Side-chain swaps in an antibody against a plasmid killer protein

The target, plasmid maintenance system killer protein from Bradyrhizobium: MRIGFSTAALARTFSEFDRLRRAFGDEMAYKLANRMAVLDAADTLALVPSMPPIGCRQLDGDARFGVMVAKTQRLVFCAVGANVRKRAVDLARVTEIEIEGVR

The starting antibody Fv: VH: EVQLVESGGGVVQPGRSLRLSCAASGFTFSDYHMHWVRQAPGKGPEWVAVIWGDGGETHSADSVKGRFTISRDNSFNTLYLQMNSLGPEDTAVYYCARDAYDDRHFYIGSYFDFWGQGTLVTVSS VL: QSVLTQPPSVSGAPGQRVTISCTGSSSNIVLSSYRHWYQQLPGRAPKLLIFDNNNRPSGVPDRFSGSKSGTSASLAITGLQTEDEAYYYCQSGGFFSSRMVFGGGTKVTVL

The site spans the target's opening residues M1 to F5, a neighboring strand bearing E96, a largely helical stretch from A8 to R19, and a helix face from A33 to A41. Binder residues are labeled heavy or light and numbered sequentially along each chain; unlabeled contact partners belong to the target. All structures and binding effects here are computed, not measured. Each mutant is compared with the parent, the best design so far.

What do heavy F106G and I108V do together? Heavy F106 lies against F5, T7, A8 and A11, with a backbone hydrogen bond to F5. Heavy I108 touches F5 and bonds through its backbone to R2 and I3. Predicted affinity is about unchanged, and the parent stays. The glycine only grazes the target, but the valine keeps both backbone bonds and touches I3 and F5, which may be enough to hold this strand.

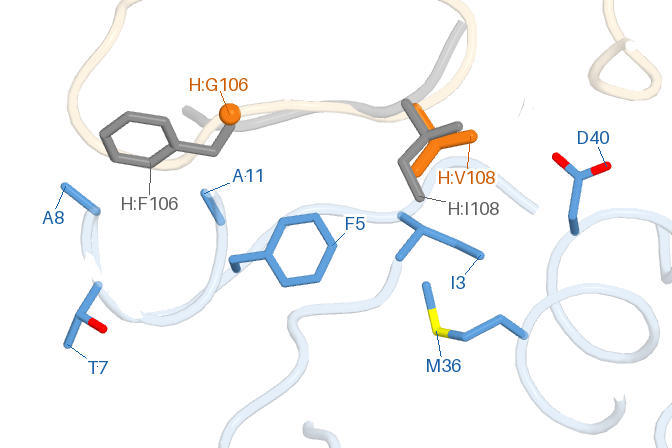
Heavy F106G and I108V near target I3, F5 and A11, with old side chains gray, new ones orange and target residues blue. Here and below, any dashes link polar atoms that lie close in one sampled model; the text follows the consensus of the predictions, so the two can differ.

How does heavy E57S fare, given that the glutamate forms salt bridges with R12 and R19? The swap is predicted to be harmless but no help, and is not kept. Serine hardly reaches either arginine. Heavy D54 picks up a salt bridge with R12, possibly compensating.

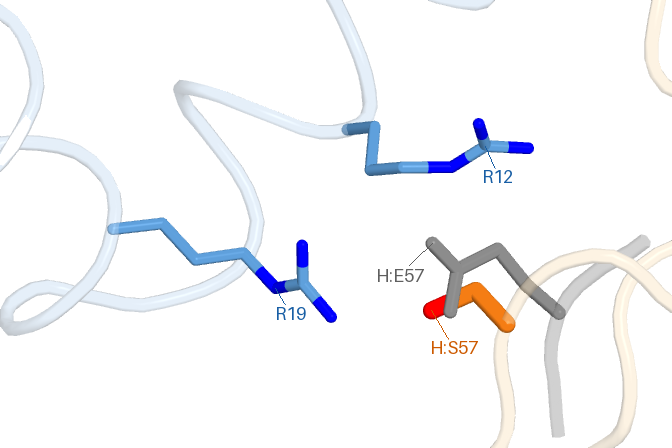
Heavy E57S with target R12 and R19.

What if heavy E57A accompanies heavy W52V, replacing a tryptophan that rests on A11 and R12? The calculation strongly disfavors this mutant and cannot place it reliably on the target. Since serine was tolerated at heavy 57, losing the broad tryptophan ring is the likelier cause, though neither swap is tested alone.

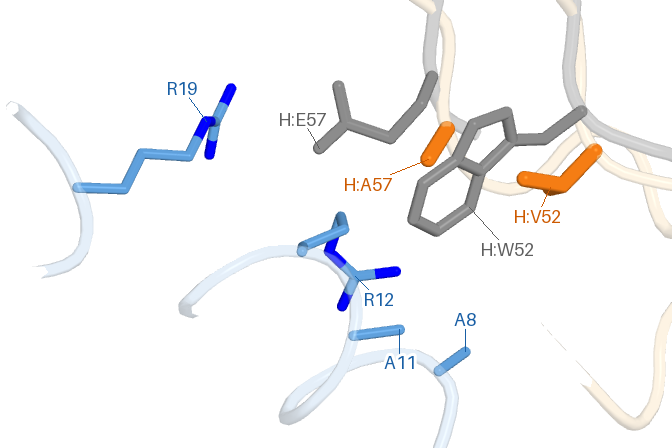
Heavy W52V and E57A with target A8, A11, R12 and R19.

What follows from light Y34F and F95L? The tyrosine touches M1 and R2 and hydrogen-bonds to their backbone; the phenylalanine covers M36, A37 and D40. The mutant is a better predicted binder and becomes the parent. Light F34 retains the ring contacts without the hydrogen bonds, and light L95 sits on A37 and D40. Leucine may fit the helix more comfortably, but the contacts, mostly losses, do not explain the gain or assign it to either swap.

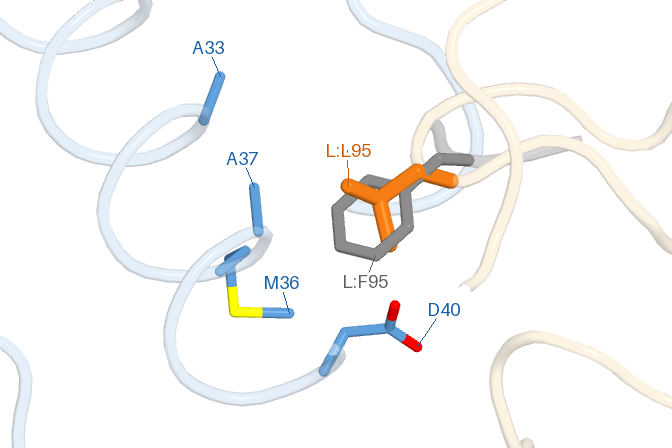
Light F95L with target A33, M36, A37 and D40.

How do the charged swaps heavy Y107D and light S97R behave? The tyrosine lies along R2, I3 and G4 and hydrogen-bonds to E96, while the serine pairs backbones with S15. The predicted effect is negative, so both are dropped. The aspartate still touches R2 but sits near the like charge of E96, a plausible penalty. The arginine loses the S15 bond, and neighboring backbone bonds to E16 and F17 also go, so either swap could be responsible.

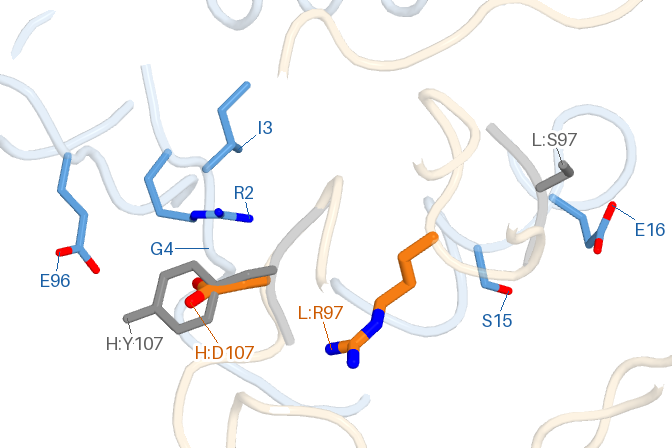
Heavy Y107D and light S97R with target R2, S15, E16 and E96.

What happens with heavy F106I and light F34T? In the parent, the heavy ring touches F5 and A11, and the light ring M1 and R2. Predicted affinity is lower, and the parent stands. Isoleucine retains only A11, and threonine makes no lasting contact. Because an earlier mutant tolerated glycine at heavy 106, the loss of the light-chain ring is the stronger suspect.

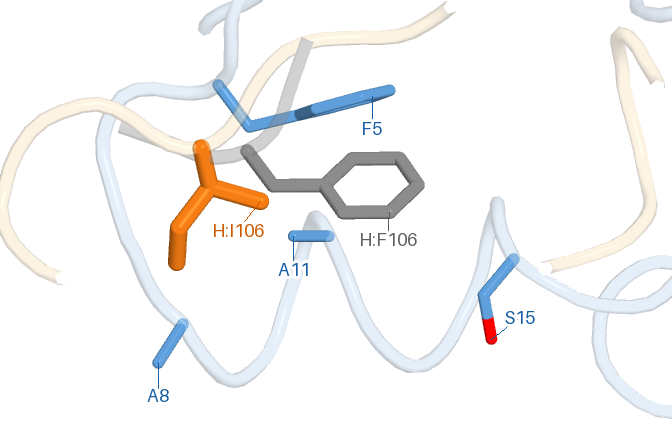
Heavy F106I with target F5, A8 and A11.

What does light L95D do where leucine meets A37 and D40? It is predicted to be very harmful, and no dependable bound structure emerges. Aspartate would remove a nonpolar contact and put negative charge beside D40, both likely costs.

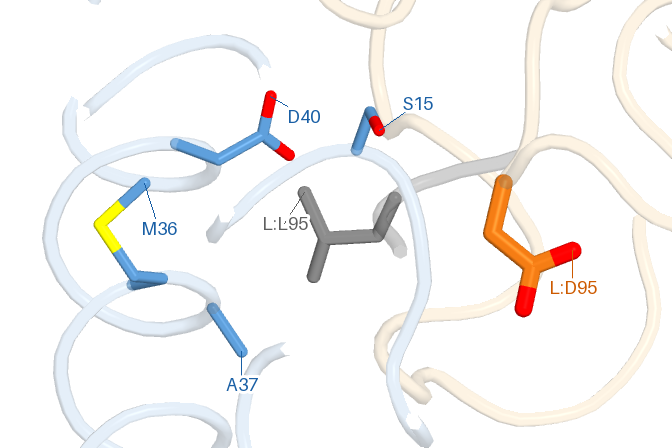
Light L95D overlaid on the parent's pose, with target M36, A37 and D40.

How do light L31A and S97G fare together? The leucine just brushes D40, and the serine has its backbone bond to S15. This is a poorer predicted binder and is set aside. Alanine has no steady contact. Glycine keeps the S15 bond, but nearby backbone bonds to E16 and F17 vanish, as does some light S33 contact with D40. Either loop may have shifted.

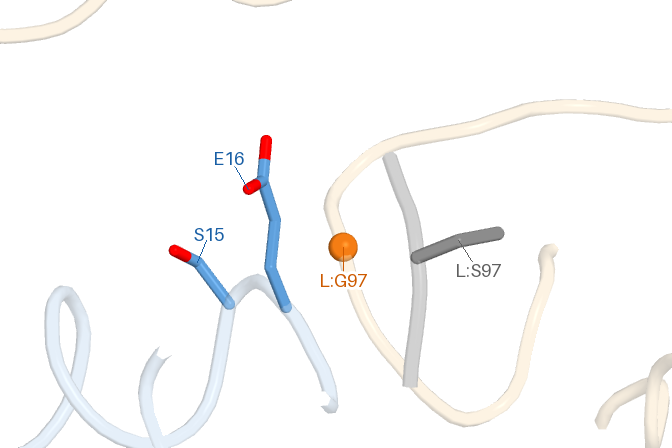
Light S97G with target S15 and E16.

What does heavy F106V do alone, in place of the ring on F5 and A11? The calculation has no real preference, so phenylalanine stays. Valine only skims I3 and G4, suggesting that the ring's contacts contribute little.

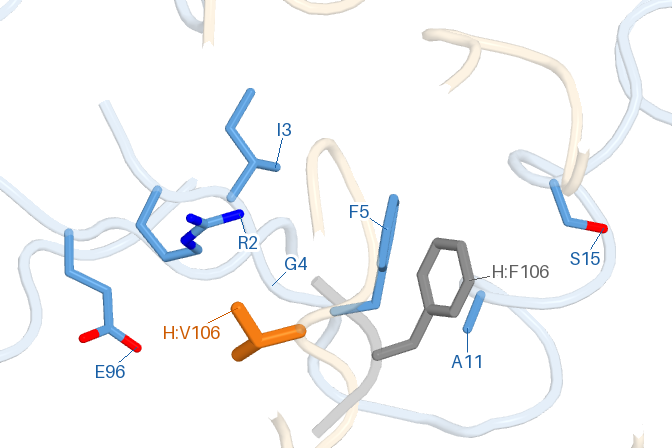
Heavy F106V with target I3, G4, F5 and A11.

What comes of light D52G and L95G? The aspartate forms a salt bridge with R2, and the leucine rests on A37 and D40. Predicted affinity is far lower, with no trustworthy placement of the antibody. Both side-chain contacts are necessarily gone, and their separate costs are unknown.

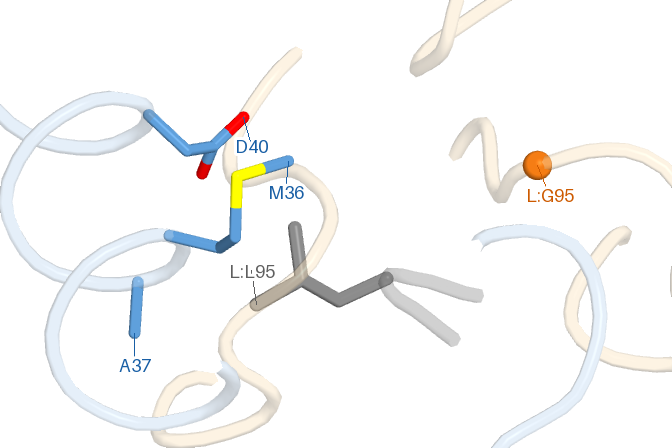
Light L95G overlaid on the parent's pose, with target M36, A37 and D40.

And light L95S, which puts a small, uncharged polar group in place of that same leucine on A37 and D40? The predicted effect is strongly negative, and leucine stays. Serine makes no sustained contact, and light F96 loses its backbone bond to F17. Charge repulsion therefore cannot be the whole story here: the position appears to need nonpolar bulk.

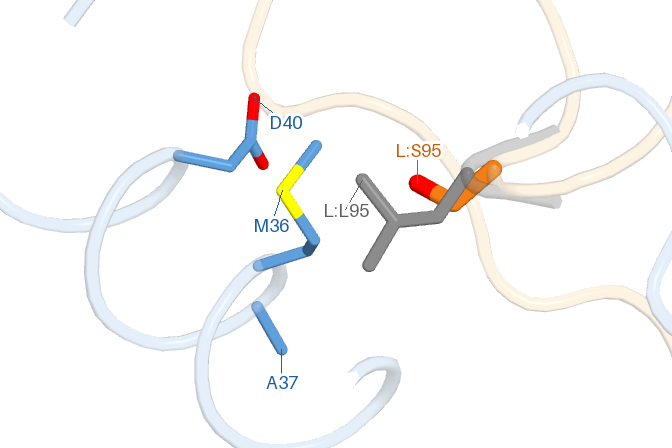
Light L95S with target M36, A37 and D40.

What about heavy Y101L with Y107R? The first tyrosine touches R2; the second lines R2 to G4 and hydrogen-bonds to E96. The pair is favored by the calculation and joins the parent. The leucine has no steady contact in this model, while the arginine touches R2 and I3 and forms a salt bridge with E96. Charge pairing would fit the earlier result with aspartate, although both mutants carry a second swap.

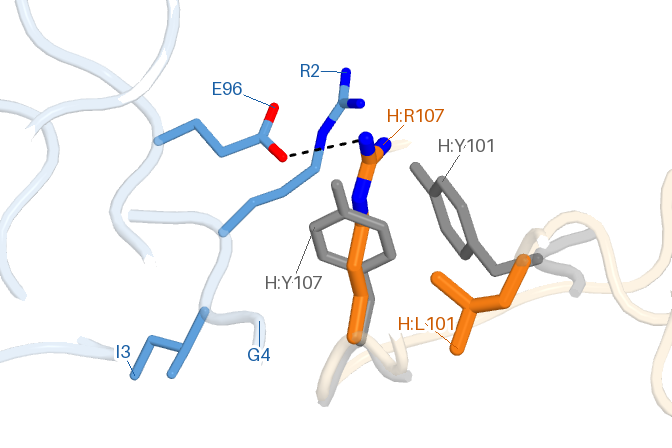
Heavy Y101L and Y107R with target R2, I3, G4 and E96.

What is the effect of heavy A100G, at an alanine with no stable target contact? It is predicted to be helpful and is carried forward. Glycine makes no steady contact either, so contacts offer no explanation. Its backbone freedom might let CDR-H3 settle more easily.

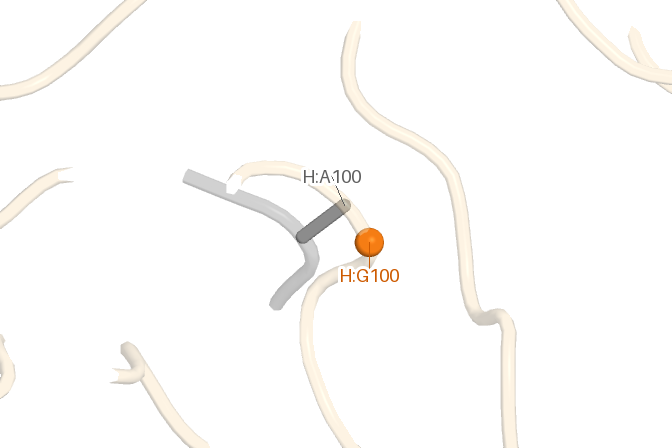
Heavy A100G, with no target residue close enough to draw.

How does heavy F106Y compare with the phenylalanine on F5 and A11? Predicted affinity stays level, and the parent is retained. Tyrosine lies against T7, A8 and A11 instead, again suggesting a permissive position.

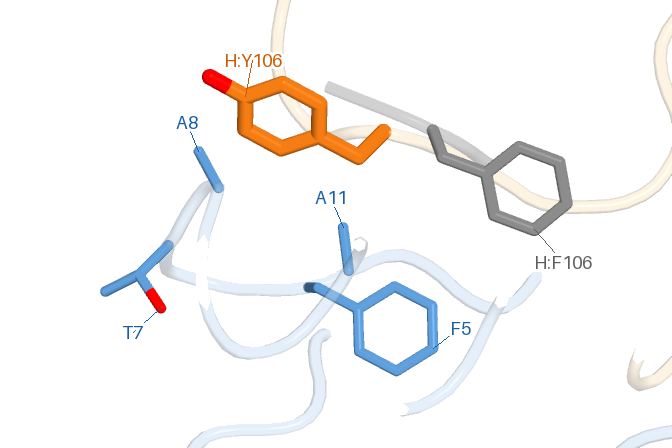
Heavy F106Y with target F5, T7, A8 and A11.

What do heavy D113A and light G93W do, at positions with no regular target contact? The predicted effect is neutral, and neither is kept. Alanine stays clear, and tryptophan only brushes D40, perhaps too lightly to matter. A new salt bridge between light K68 and D43 brings no net gain.

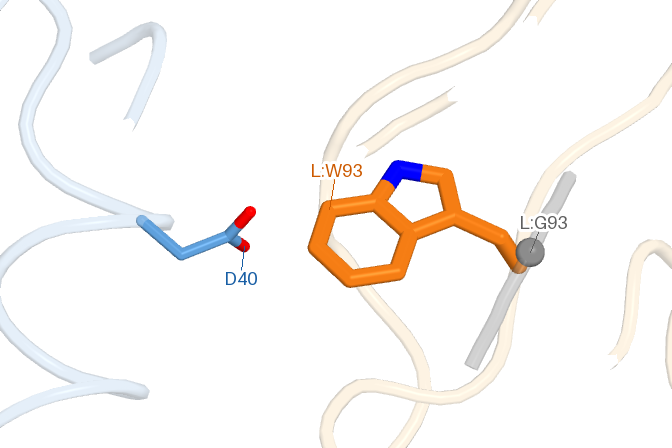
Light G93W with target D40.

What does light S97G do on its own, where serine pairs backbones with S15? The mutant is about as good a predicted binder as the parent, which stays. Backbone bonds to S15 and F17 are lost, but light L95 gains M36 and light F96 gains L20, possibly offsetting them. This points to light L31A in the earlier pair, though the parent has since changed.

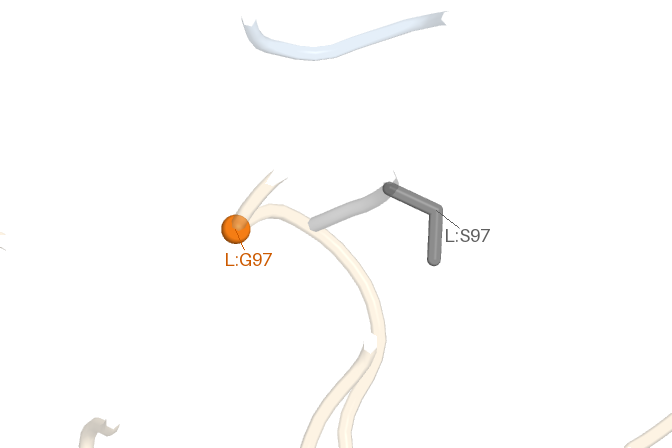
Light S97G, with the parent laid onto the new pose and no target residue near enough to draw.

What results from heavy E57W with F106V? The glutamate touches R12 and forms a salt bridge with R19, and the phenylalanine meets F5 and A11. The pair is strongly disfavored by the calculation and is dropped. Tryptophan lies on R12 and S15 without the salt bridge, valine grazes G4 and F5, and light S32 loses a hydrogen bond to D40. Heavy F106V and E57S were each tolerated in earlier parents, so tryptophan's bulk is a likelier cause than lost charge.

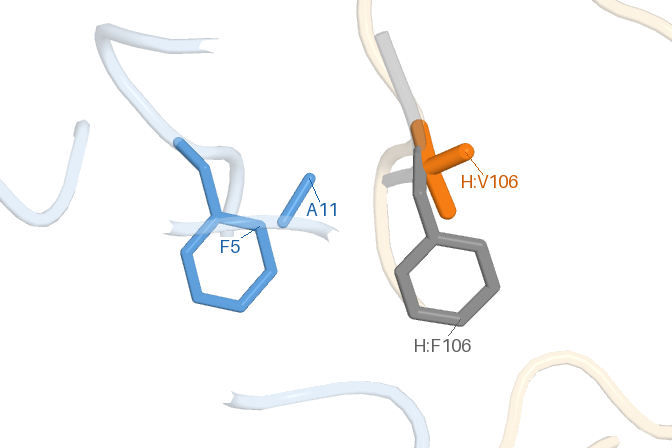
Heavy F106V with target F5 and A11.

The best design carries heavy A100G, Y101L and Y107R with light Y34F and F95L. It is a far better predicted binder than the start, with a confidently modeled interface: VH: EVQLVESGGGVVQPGRSLRLSCAASGFTFSDYHMHWVRQAPGKGPEWVAVIWGDGGETHSADSVKGRFTISRDNSFNTLYLQMNSLGPEDTAVYYCARDGLDDRHFRIGSYFDFWGQGTLVTVSS VL: QSVLTQPPSVSGAPGQRVTISCTGSSSNIVLSSFRHWYQQLPGRAPKLLIFDNNNRPSGVPDRFSGSKSGTSASLAITGLQTEDEAYYYCQSGGLFSSRMVFGGGTKVTVL

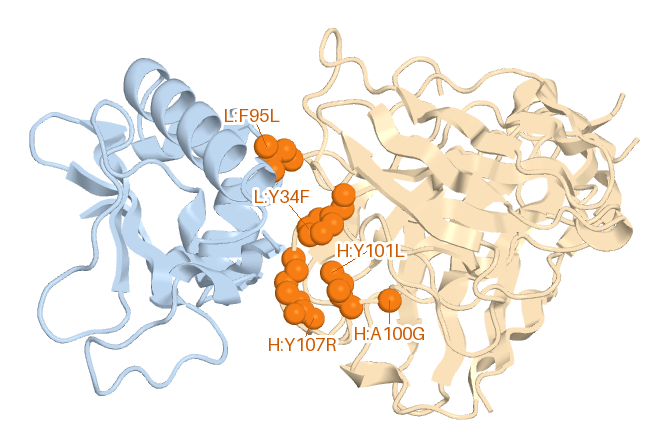
The final complex, target pale blue and binder pale orange, with side chains changed from the start as orange spheres.

The predictions favor nonpolar bulk against the target's A37 and D40, supplied by leucine at light 95; aspartate or serine there is very costly. Beside it, light F96 covers F17, A33 and M36, and light S32 and S33 hydrogen-bond to D40. Along the opening strand, the best model uses backbone bonds from heavy I108 and G109 and a salt bridge from light D52 to R2.

On the evidence of paired swaps, the predictions also favor rings at light 34 over M1 and R2 and at heavy 52 over A11 and R12, and arginine rather than aspartate at heavy 107 facing E96. Glycine is preferred to alanine at heavy 100. Heavy 106 and light 97 allow some variation, and heavy 57 can give up its charge, but a bulky ring there is best avoided.